Student: What surface of the target does this antibody Fv cover?

Tutor: It covers a patch of helices, loops and strands on YneA, a cell division suppressor protein from Priestia megaterium. The patch mixes acidic and polar side chains with some hydrophobic ones. Every structure and change in binding here is a prediction, not a measurement.

Student: The target sequence is: MQQFLHSMKHYAIFFAVIAALTYVLTLVLGADKVDLDKYSTVTITKGDTLWELSNKYHNHHHLTTNEFVKWVEDVNDLNSDTAQSLSPGDKLYIPVLKKELHNQVAIEQ

The starting heavy chain (HC) and light chain (LC) are: VH: QVQLVQSGAEVKKPGASVKVSCKASGYSGTYYAVHWVRQAPGQGLEWMGRILPNINNKKYAPRLQDRVTMTRDTSTSTVYMELSSLRSEDTAVYYCARRRGRKFAYWGQGTTVTVSS VL: DVVMTQSPLSLPVTLGQPASISCKSSQSLLNSFGINKLNWFQQRPGQSPRRLIYEASNRGSGVPDRFSGSGSGTDFTLKISRVEAEDVGVYYCMQTFSPPRTFGQGTRLEIK

Here is the predicted structure of the unmutated complex.
Amino acid sequence: MQQFLHSMKHYAIFFAVIAALTYVLTLVLGADKVDLDKYSTVTITKGDTLWELSNKYHNHHHLTTNEFVKWVEDVNDLNSDTAQSLSPGDKLYIPVLKKELHNQVAIEQ
Amino acid sequence: QVQLVQSGAEVKKPGASVKVSCKASGYSGTYYAVHWVRQAPGQGLEWMGRILPNINNKKYAPRLQDRVTMTRDTSTSTVYMELSSLRSEDTAVYYCARRRGRKFAYWGQGTTVTVSS
Amino acid sequence: DVVMTQSPLSLPVTLGQPASISCKSSQSLLNSFGINKLNWFQQRPGQSPRRLIYEASNRGSGVPDRFSGSGSGTDFTLKISRVEAEDVGVYYCMQTFSPPRTFGQGTRLEIK
């Protein structure tokens, strides 16, 4: 009885680790295959850069600054030679889930 | 399976306008940019512009910027391309295209627009 | 506008043999992240274009592994390791580095 339950604990832990690794790998591999409706948009103001946006939202995403900029350029079809020059008034998707911003506002209130 | 279904063939006179539709079917959700590309008879491909439908963000090829307008109806998953002041050199097959992620790319069946006097 | 130049413009190939198509751009397509903004498309007779390769070397979904892309900067190559009858059509490169997006003139592949 005791030996059988101990063995089952090892298998349960092993499969939990495999499931967690699979989940993390899915997040990494699937980051660019997303339903854009789940992501926040921002309206660009004078002087904004993608690097500044990454920093502004750093508590709401798990990307490096380079990953953030790359995501925004790819998803919003921005050309590579103007990544740091944004037109005021343009809306862009950012890699920040809407529910992350909603949860932040609720917590602060 | 995602399909892009375009509106039917059109015959127009010079100076008129044409509006071509592109509807996504088989998948609902936010899509990446929809691009418009045209191909004159026996010729290569020309990029016309693109629209990000849900945020209404648009970019047009400079050659066509004064004559092209792209719009959308997000409730029907449809985008439109309108080309005004038509000329005979605008006779072409007009394609819409979009992707889902990096690996998936989809093209409409094409819409033949013939401009003749 | 970035000019894309393909060669050859006409490519007769014996069935089962390799084919190679060159695409050269008037400026580098390599972005600051080390990504070449170059796609390859196939257009079979009477059909819409189909994307084969994105970012110079990555096959799109459903694209056979006999298609491969290589190159960087200004010089790019599409290779077909063993040409099949269904590969007949026109092949285009397209840059996505600088708007407007621009295509090469096309390379017509035919079985001789």

Numbering runs sequentially along each chain. What does HC p.Arg99Asn do?

Tutor: HC Arg99, in CDR-H3, forms a salt bridge with target Asp74 and hydrogen-bonds to its backbone. The predicted effect is negative, so the start remains the incumbent, our best design so far. Asparagine holds no lasting contact, probably because it lacks the reach and charge to engage that acid.

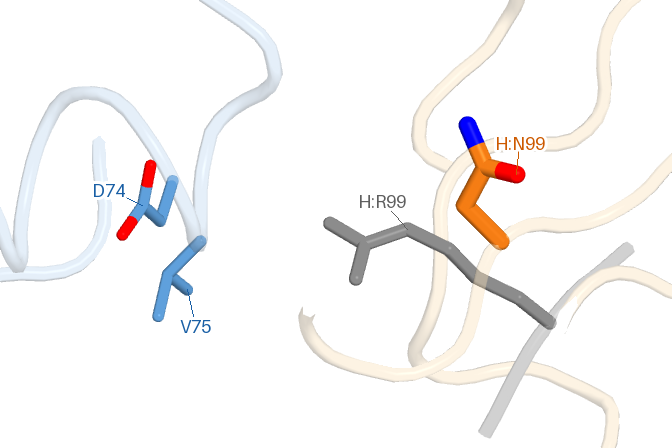
HC p.Arg99Asn beside target Asp74 and Val75, with the old side chain gray, the new one orange and target residues blue. Only one of the repeated predictions is pictured each time, with dashes for its possible hydrogen bonds; the discussion ignores those that don't recur across predictions.

Student: What about LC p.Pro99Ser?

Tutor: This CDR-L3 proline rests against target Asn79. The substitution is computed to be slightly favorable and is carried forward. Serine only grazes target Asn79 and Asp81, but neighboring LC Phe97 and LC Ser98 now engage that aspartate. Removing proline may let the loop settle closer.

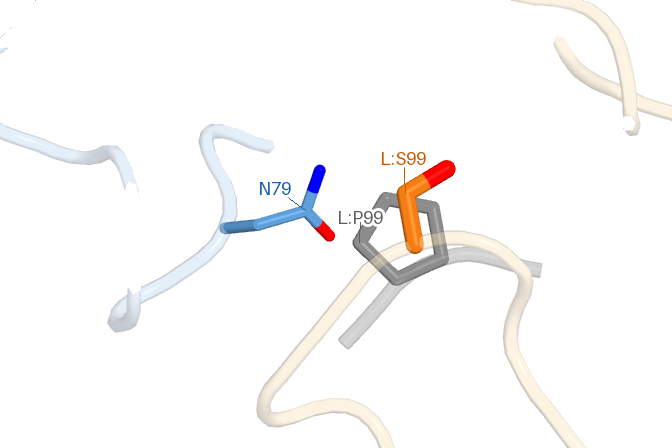
LC p.Pro99Ser beside target Asn79.

Student: How does the candidate with HC p.Asn54Asp + HC p.Arg102Lys + LC p.Ser32Ile + LC p.Thr96Asp fare?

Tutor: Beforehand, HC Asn54 hydrogen-bonds to target Asp37, HC Arg102 brushes target Asp32 and Asp74, LC Ser32 has no regular partner, and LC Thr96 skims target Asn79. The candidate is expected to be a slightly stronger binder and becomes the incumbent.

HC Lys102 lies against target Asp74 and makes a backbone hydrogen bond to target Asp32. LC Ile32 meets target Trp51, a natural hydrophobic pairing, and LC Asp96 makes a backbone hydrogen bond to target Asn79. These gains may outweigh repulsion between HC Asp54 and target Asp37, but no single substitution can take the credit.

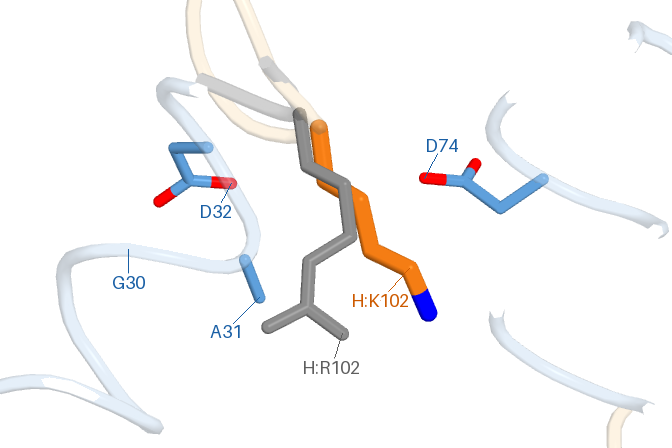
HC p.Arg102Lys with target Gly30, Ala31, Asp32 and Asp74.

Student: And LC p.Ser99Gln?

Tutor: The serine has only glancing contact with target Asn79 and Asp81. The substitution is predicted to be harmless but no improvement, so the incumbent stays. Glutamine hydrogen-bonds to target Asn79 and reaches target Thr82, gains perhaps offset by CDR-H3 losing contacts with target Asp74.

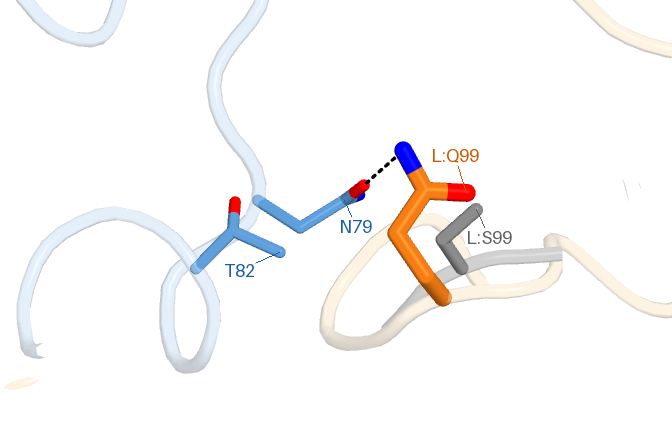
LC p.Ser99Gln with target Asn79 and Thr82.

Student: What happens with LC p.Phe33His?

Tutor: This CDR-L1 phenylalanine lies along a target helix at Asn66, Val69 and Lys70. The predicted effect is slightly positive, and histidine is kept. It still touches target Val69 and Lys70 and adds a hydrogen bond to target Glu73, suggesting that a polar ring suits this charged surface.

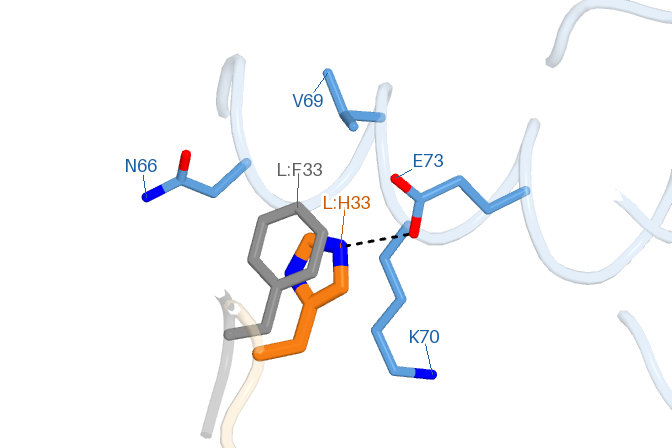
LC p.Phe33His with target Asn66, Val69, Lys70 and Glu73.

Student: What does LC p.Ser98Ala do?

Tutor: This CDR-L3 serine sits at the fringe of target Asn79 and Asp81. The change is computed to be neutral and is not adopted. Alanine makes the same faint contacts, so the hydroxyl probably contributes little.

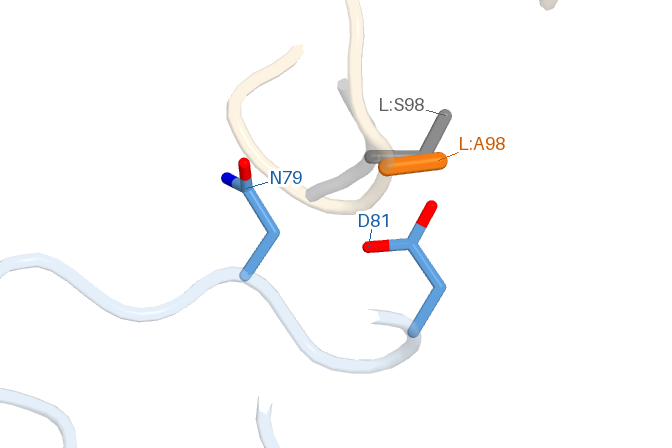
LC p.Ser98Ala near target Asn79 and Asp81.

Student: And HC p.Tyr32Met, in CDR-H1?

Tutor: The tyrosine nestles against target Leu36 and Val75. This candidate is expected to be a slightly weaker binder, so tyrosine stays. Methionine touches target Val34 and Leu36 instead, while HC Ile55 loses target Leu92. A flexible chain may fill this space less well than a ring.

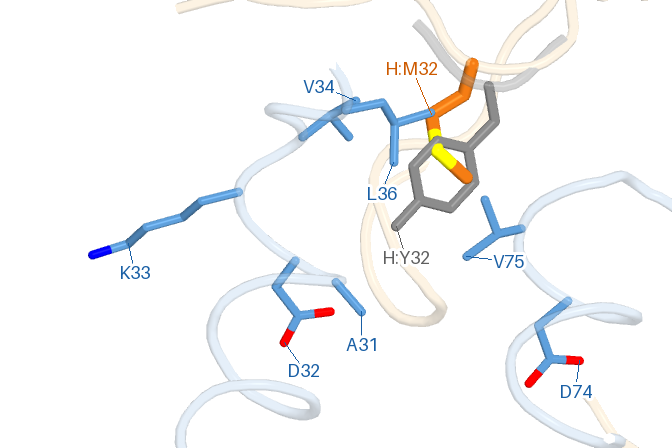
HC p.Tyr32Met with target residues including Val34, Leu36 and Val75.

Student: How about LC p.Ser98His?

Tutor: Again the serine only brushes target Asn79 and Asp81. Predicted binding is essentially unchanged, and the incumbent stands. Histidine brings backbone hydrogen bonding with target Asn79, but HC Arg50, LC Phe97 and LC Arg101 lose hydrogen bonds, which may make it an even trade.

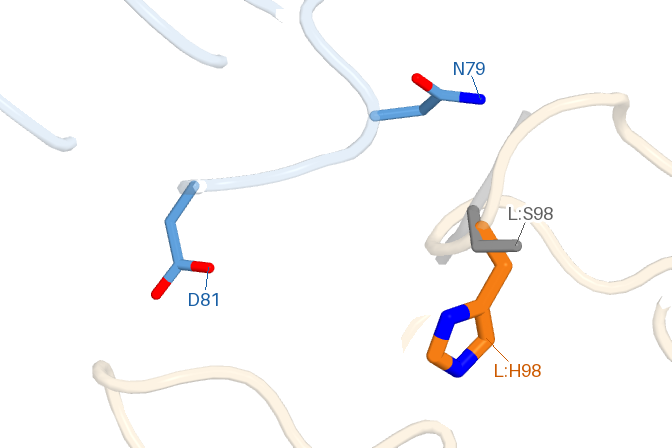
LC p.Ser98His near target Asn79 and Asp81.

Student: What comes of HC p.Arg100Asp?

Tutor: This CDR-H3 arginine hardly reaches target Asp32. The substitution is predicted to be helpful and joins the incumbent. Aspartate is just as peripheral, so its own contacts do not explain the result. Elsewhere, HC Thr30 gains hydrogen bonds to the backbone of target Asp32 and Val34 and leans on target Lys33, suggesting an indirect effect on the loops.

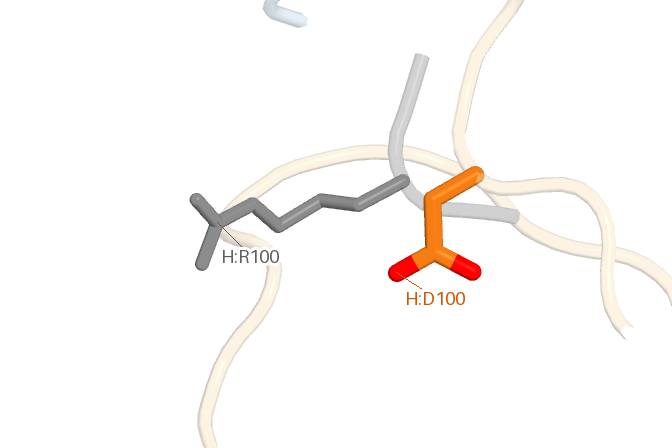
HC p.Arg100Asp, with no target residue near enough to be drawn.

Student: And LC p.Asp96Tyr?

Tutor: This CDR-L3 aspartate now hydrogen-bonds to target Asn79 through both backbone and side chain, although it sits near the like-charged target Asp77. The change is computed to be unfavorable and is dropped. Tyrosine finds no stable partner, and losing those bonds probably costs more than relieving the repulsion saves.

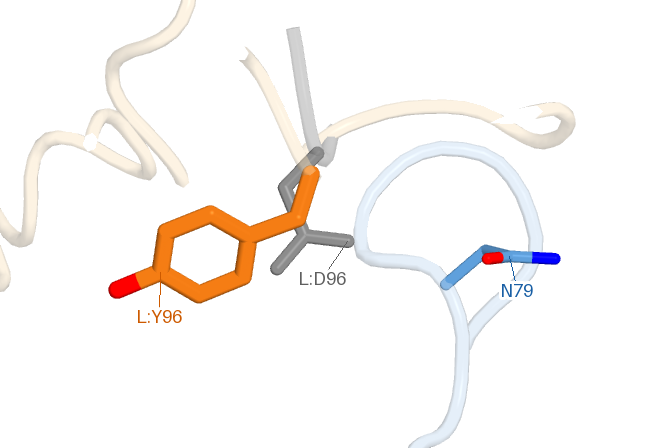
LC p.Asp96Tyr beside target Asn79.

Student: What about HC p.Asn57Trp?

Tutor: This CDR-H2 asparagine hydrogen-bonds to the backbone of target Lys91, in a strand. The predicted effect is strongly negative, so the incumbent holds. Tryptophan presses against target Leu78, Asp90 and Leu92 and hydrogen-bonds to that aspartate, but the original backbone bond disappears, as do HC Thr30 contacts. Its bulk may disturb a fit that suits a small amide.

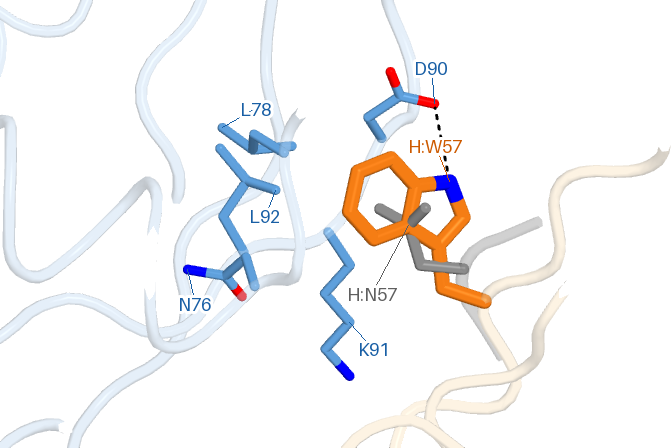
HC p.Asn57Trp with target Asn76, Leu78, Asp90, Lys91 and Leu92.

Student: How does LC p.Ser99Asn compare?

Tutor: In the incumbent, this serine makes a backbone hydrogen bond to target Asp81. The candidate is expected to bind about equally well, and serine is retained. Asparagine merely skims target Asn79, Asp81 and Thr82. With glutamine also neutral, the earlier gain here probably reflects losing proline more than acquiring serine.

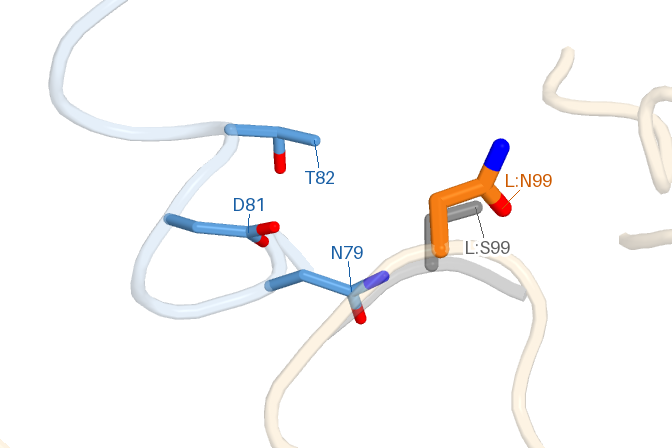
LC p.Ser99Asn near target Asn79, Asp81 and Thr82.

Student: What of HC p.Tyr31Asn + HC p.Asp54Asn + HC p.Asp100Glu + LC p.Phe97Tyr?

Tutor: HC Tyr31 spans target Val34, Leu36, Asp74 and Val75. HC Asp54 grazes target Leu36 and Tyr93, HC Asp100 brushes target Asp32, and LC Phe97 rests on target Ser80 with a hydrogen bond between their backbones. Together the substitutions are predicted to be harmful, and none is kept.

HC Asn31 retains only target Leu36. HC Asn54 hydrogen-bonds to target Asp37, HC Glu100 forms a salt bridge with target Lys33, and LC Tyr97 preserves the old contacts. Losing the HC Tyr31 ring is a plausible cause, though this candidate cannot isolate it.

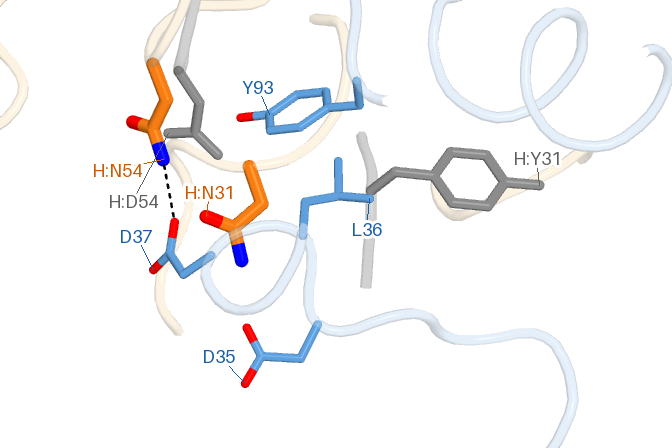
HC p.Tyr31Asn + HC p.Asp54Asn with target Asp35, Leu36, Asp37 and Tyr93, the old binder overlaid on the new pose.

Student: And HC p.His35Tyr + HC p.Arg50Asn + HC p.Ile55Asp + LC p.His33Gln?

Tutor: HC His35 lightly touches target Asp77, while HC Arg50 forms a salt bridge with it and hydrogen-bonds to the target backbone at Asn76 and Asp77. HC Ile55 covers target Lys91, Leu92 and Tyr93, and LC His33 engages target Lys70 and Glu73. This candidate is expected to be a far weaker binder, leaving the incumbent in place.

The binder shifts on the target. HC Tyr35 and HC Asn50 scarcely reach target Asp77, HC Asp55 loses hold of the strand, and LC Gln33 keeps only faint contacts. Removing a charge pair and hydrophobic packing together probably explains much of this, but the individual shares are unknown.

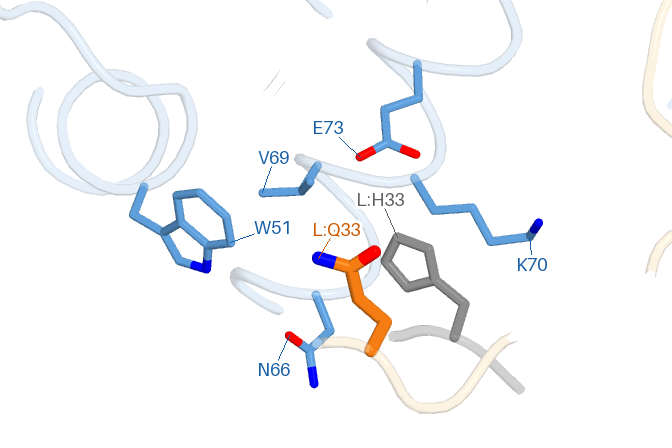
LC p.His33Gln with target Trp51, Asn66, Val69, Lys70 and Glu73.

Student: What does LC p.Asp96Asn do?

Tutor: The aspartate still hydrogen-bonds to target Asn79 near target Asp77. Here the predicted effect is negative, so aspartate stays. Despite its similar size, asparagine only grazes target Asn79 and Ser80. Together with the tyrosine result, this suggests that the carboxylate supports the local hydrogen bonding.

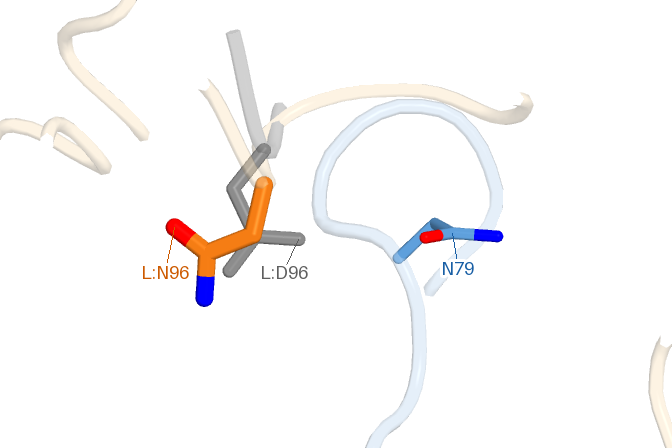
LC p.Asp96Asn beside target Asn79.

Student: Which design is best overall?

Tutor: It is the incumbent carrying HC p.Asn54Asp + HC p.Arg100Asp + HC p.Arg102Lys + LC p.Ser32Ile + LC p.Phe33His + LC p.Thr96Asp + LC p.Pro99Ser. It is expected to be a far stronger binder than the start, and its interface is predicted with confidence. Its sequences are: VH: QVQLVQSGAEVKKPGASVKVSCKASGYSGTYYAVHWVRQAPGQGLEWMGRILPDINNKKYAPRLQDRVTMTRDTSTSTVYMELSSLRSEDTAVYYCARRDGKKFAYWGQGTTVTVSS VL: DVVMTQSPLSLPVTLGQPASISCKSSQSLLNIHGINKLNWFQQRPGQSPRRLIYEASNRGSGVPDRFSGSGSGTDFTLKISRVEAEDVGVYYCMQDFSSPRTFGQGTRLEIK

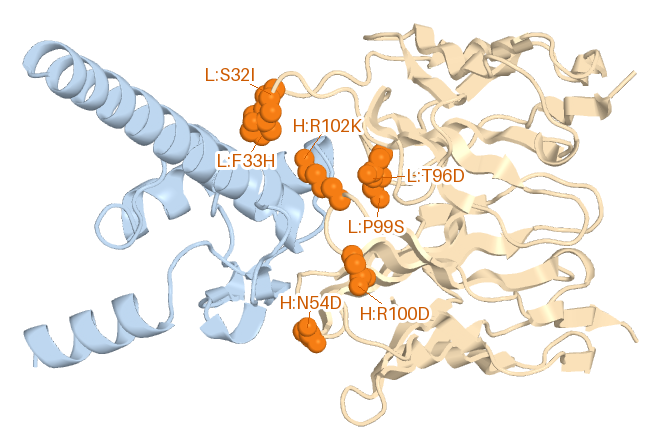
The whole final complex, with the target pale blue, the binder pale orange and side chains that differ from the start as orange spheres.

Student: So what does this target want from a binder?

Tutor: The predictions favor positive side chains facing its acidic center: HC Arg50, HC Arg99 and LC Arg101 at target Asp77, and HC Lys102 at target Asp74. Charge is a local matter, however, since aspartate is preferred to arginine at HC position 100.

Around that center, they favor an aromatic ring at HC Tyr32 and hydrophobic packing by HC Tyr31, HC Ile55 and LC Ile32. The evidence for those last three, as for HC Arg50 and HC Lys102, comes only from contacts and grouped substitutions. They also favor well-placed hydrogen bonding: HC Asn57 with the backbone of target Lys91, LC His33 with target Glu73, and LC Asp96 with target Asn79.

LC positions 98 and 99 appear tolerant, though proline at the latter is slightly disfavored. The predictions argue against shortening the arginines that face acids, putting tryptophan at HC position 57, or replacing LC Asp96 simply because another acid lies nearby.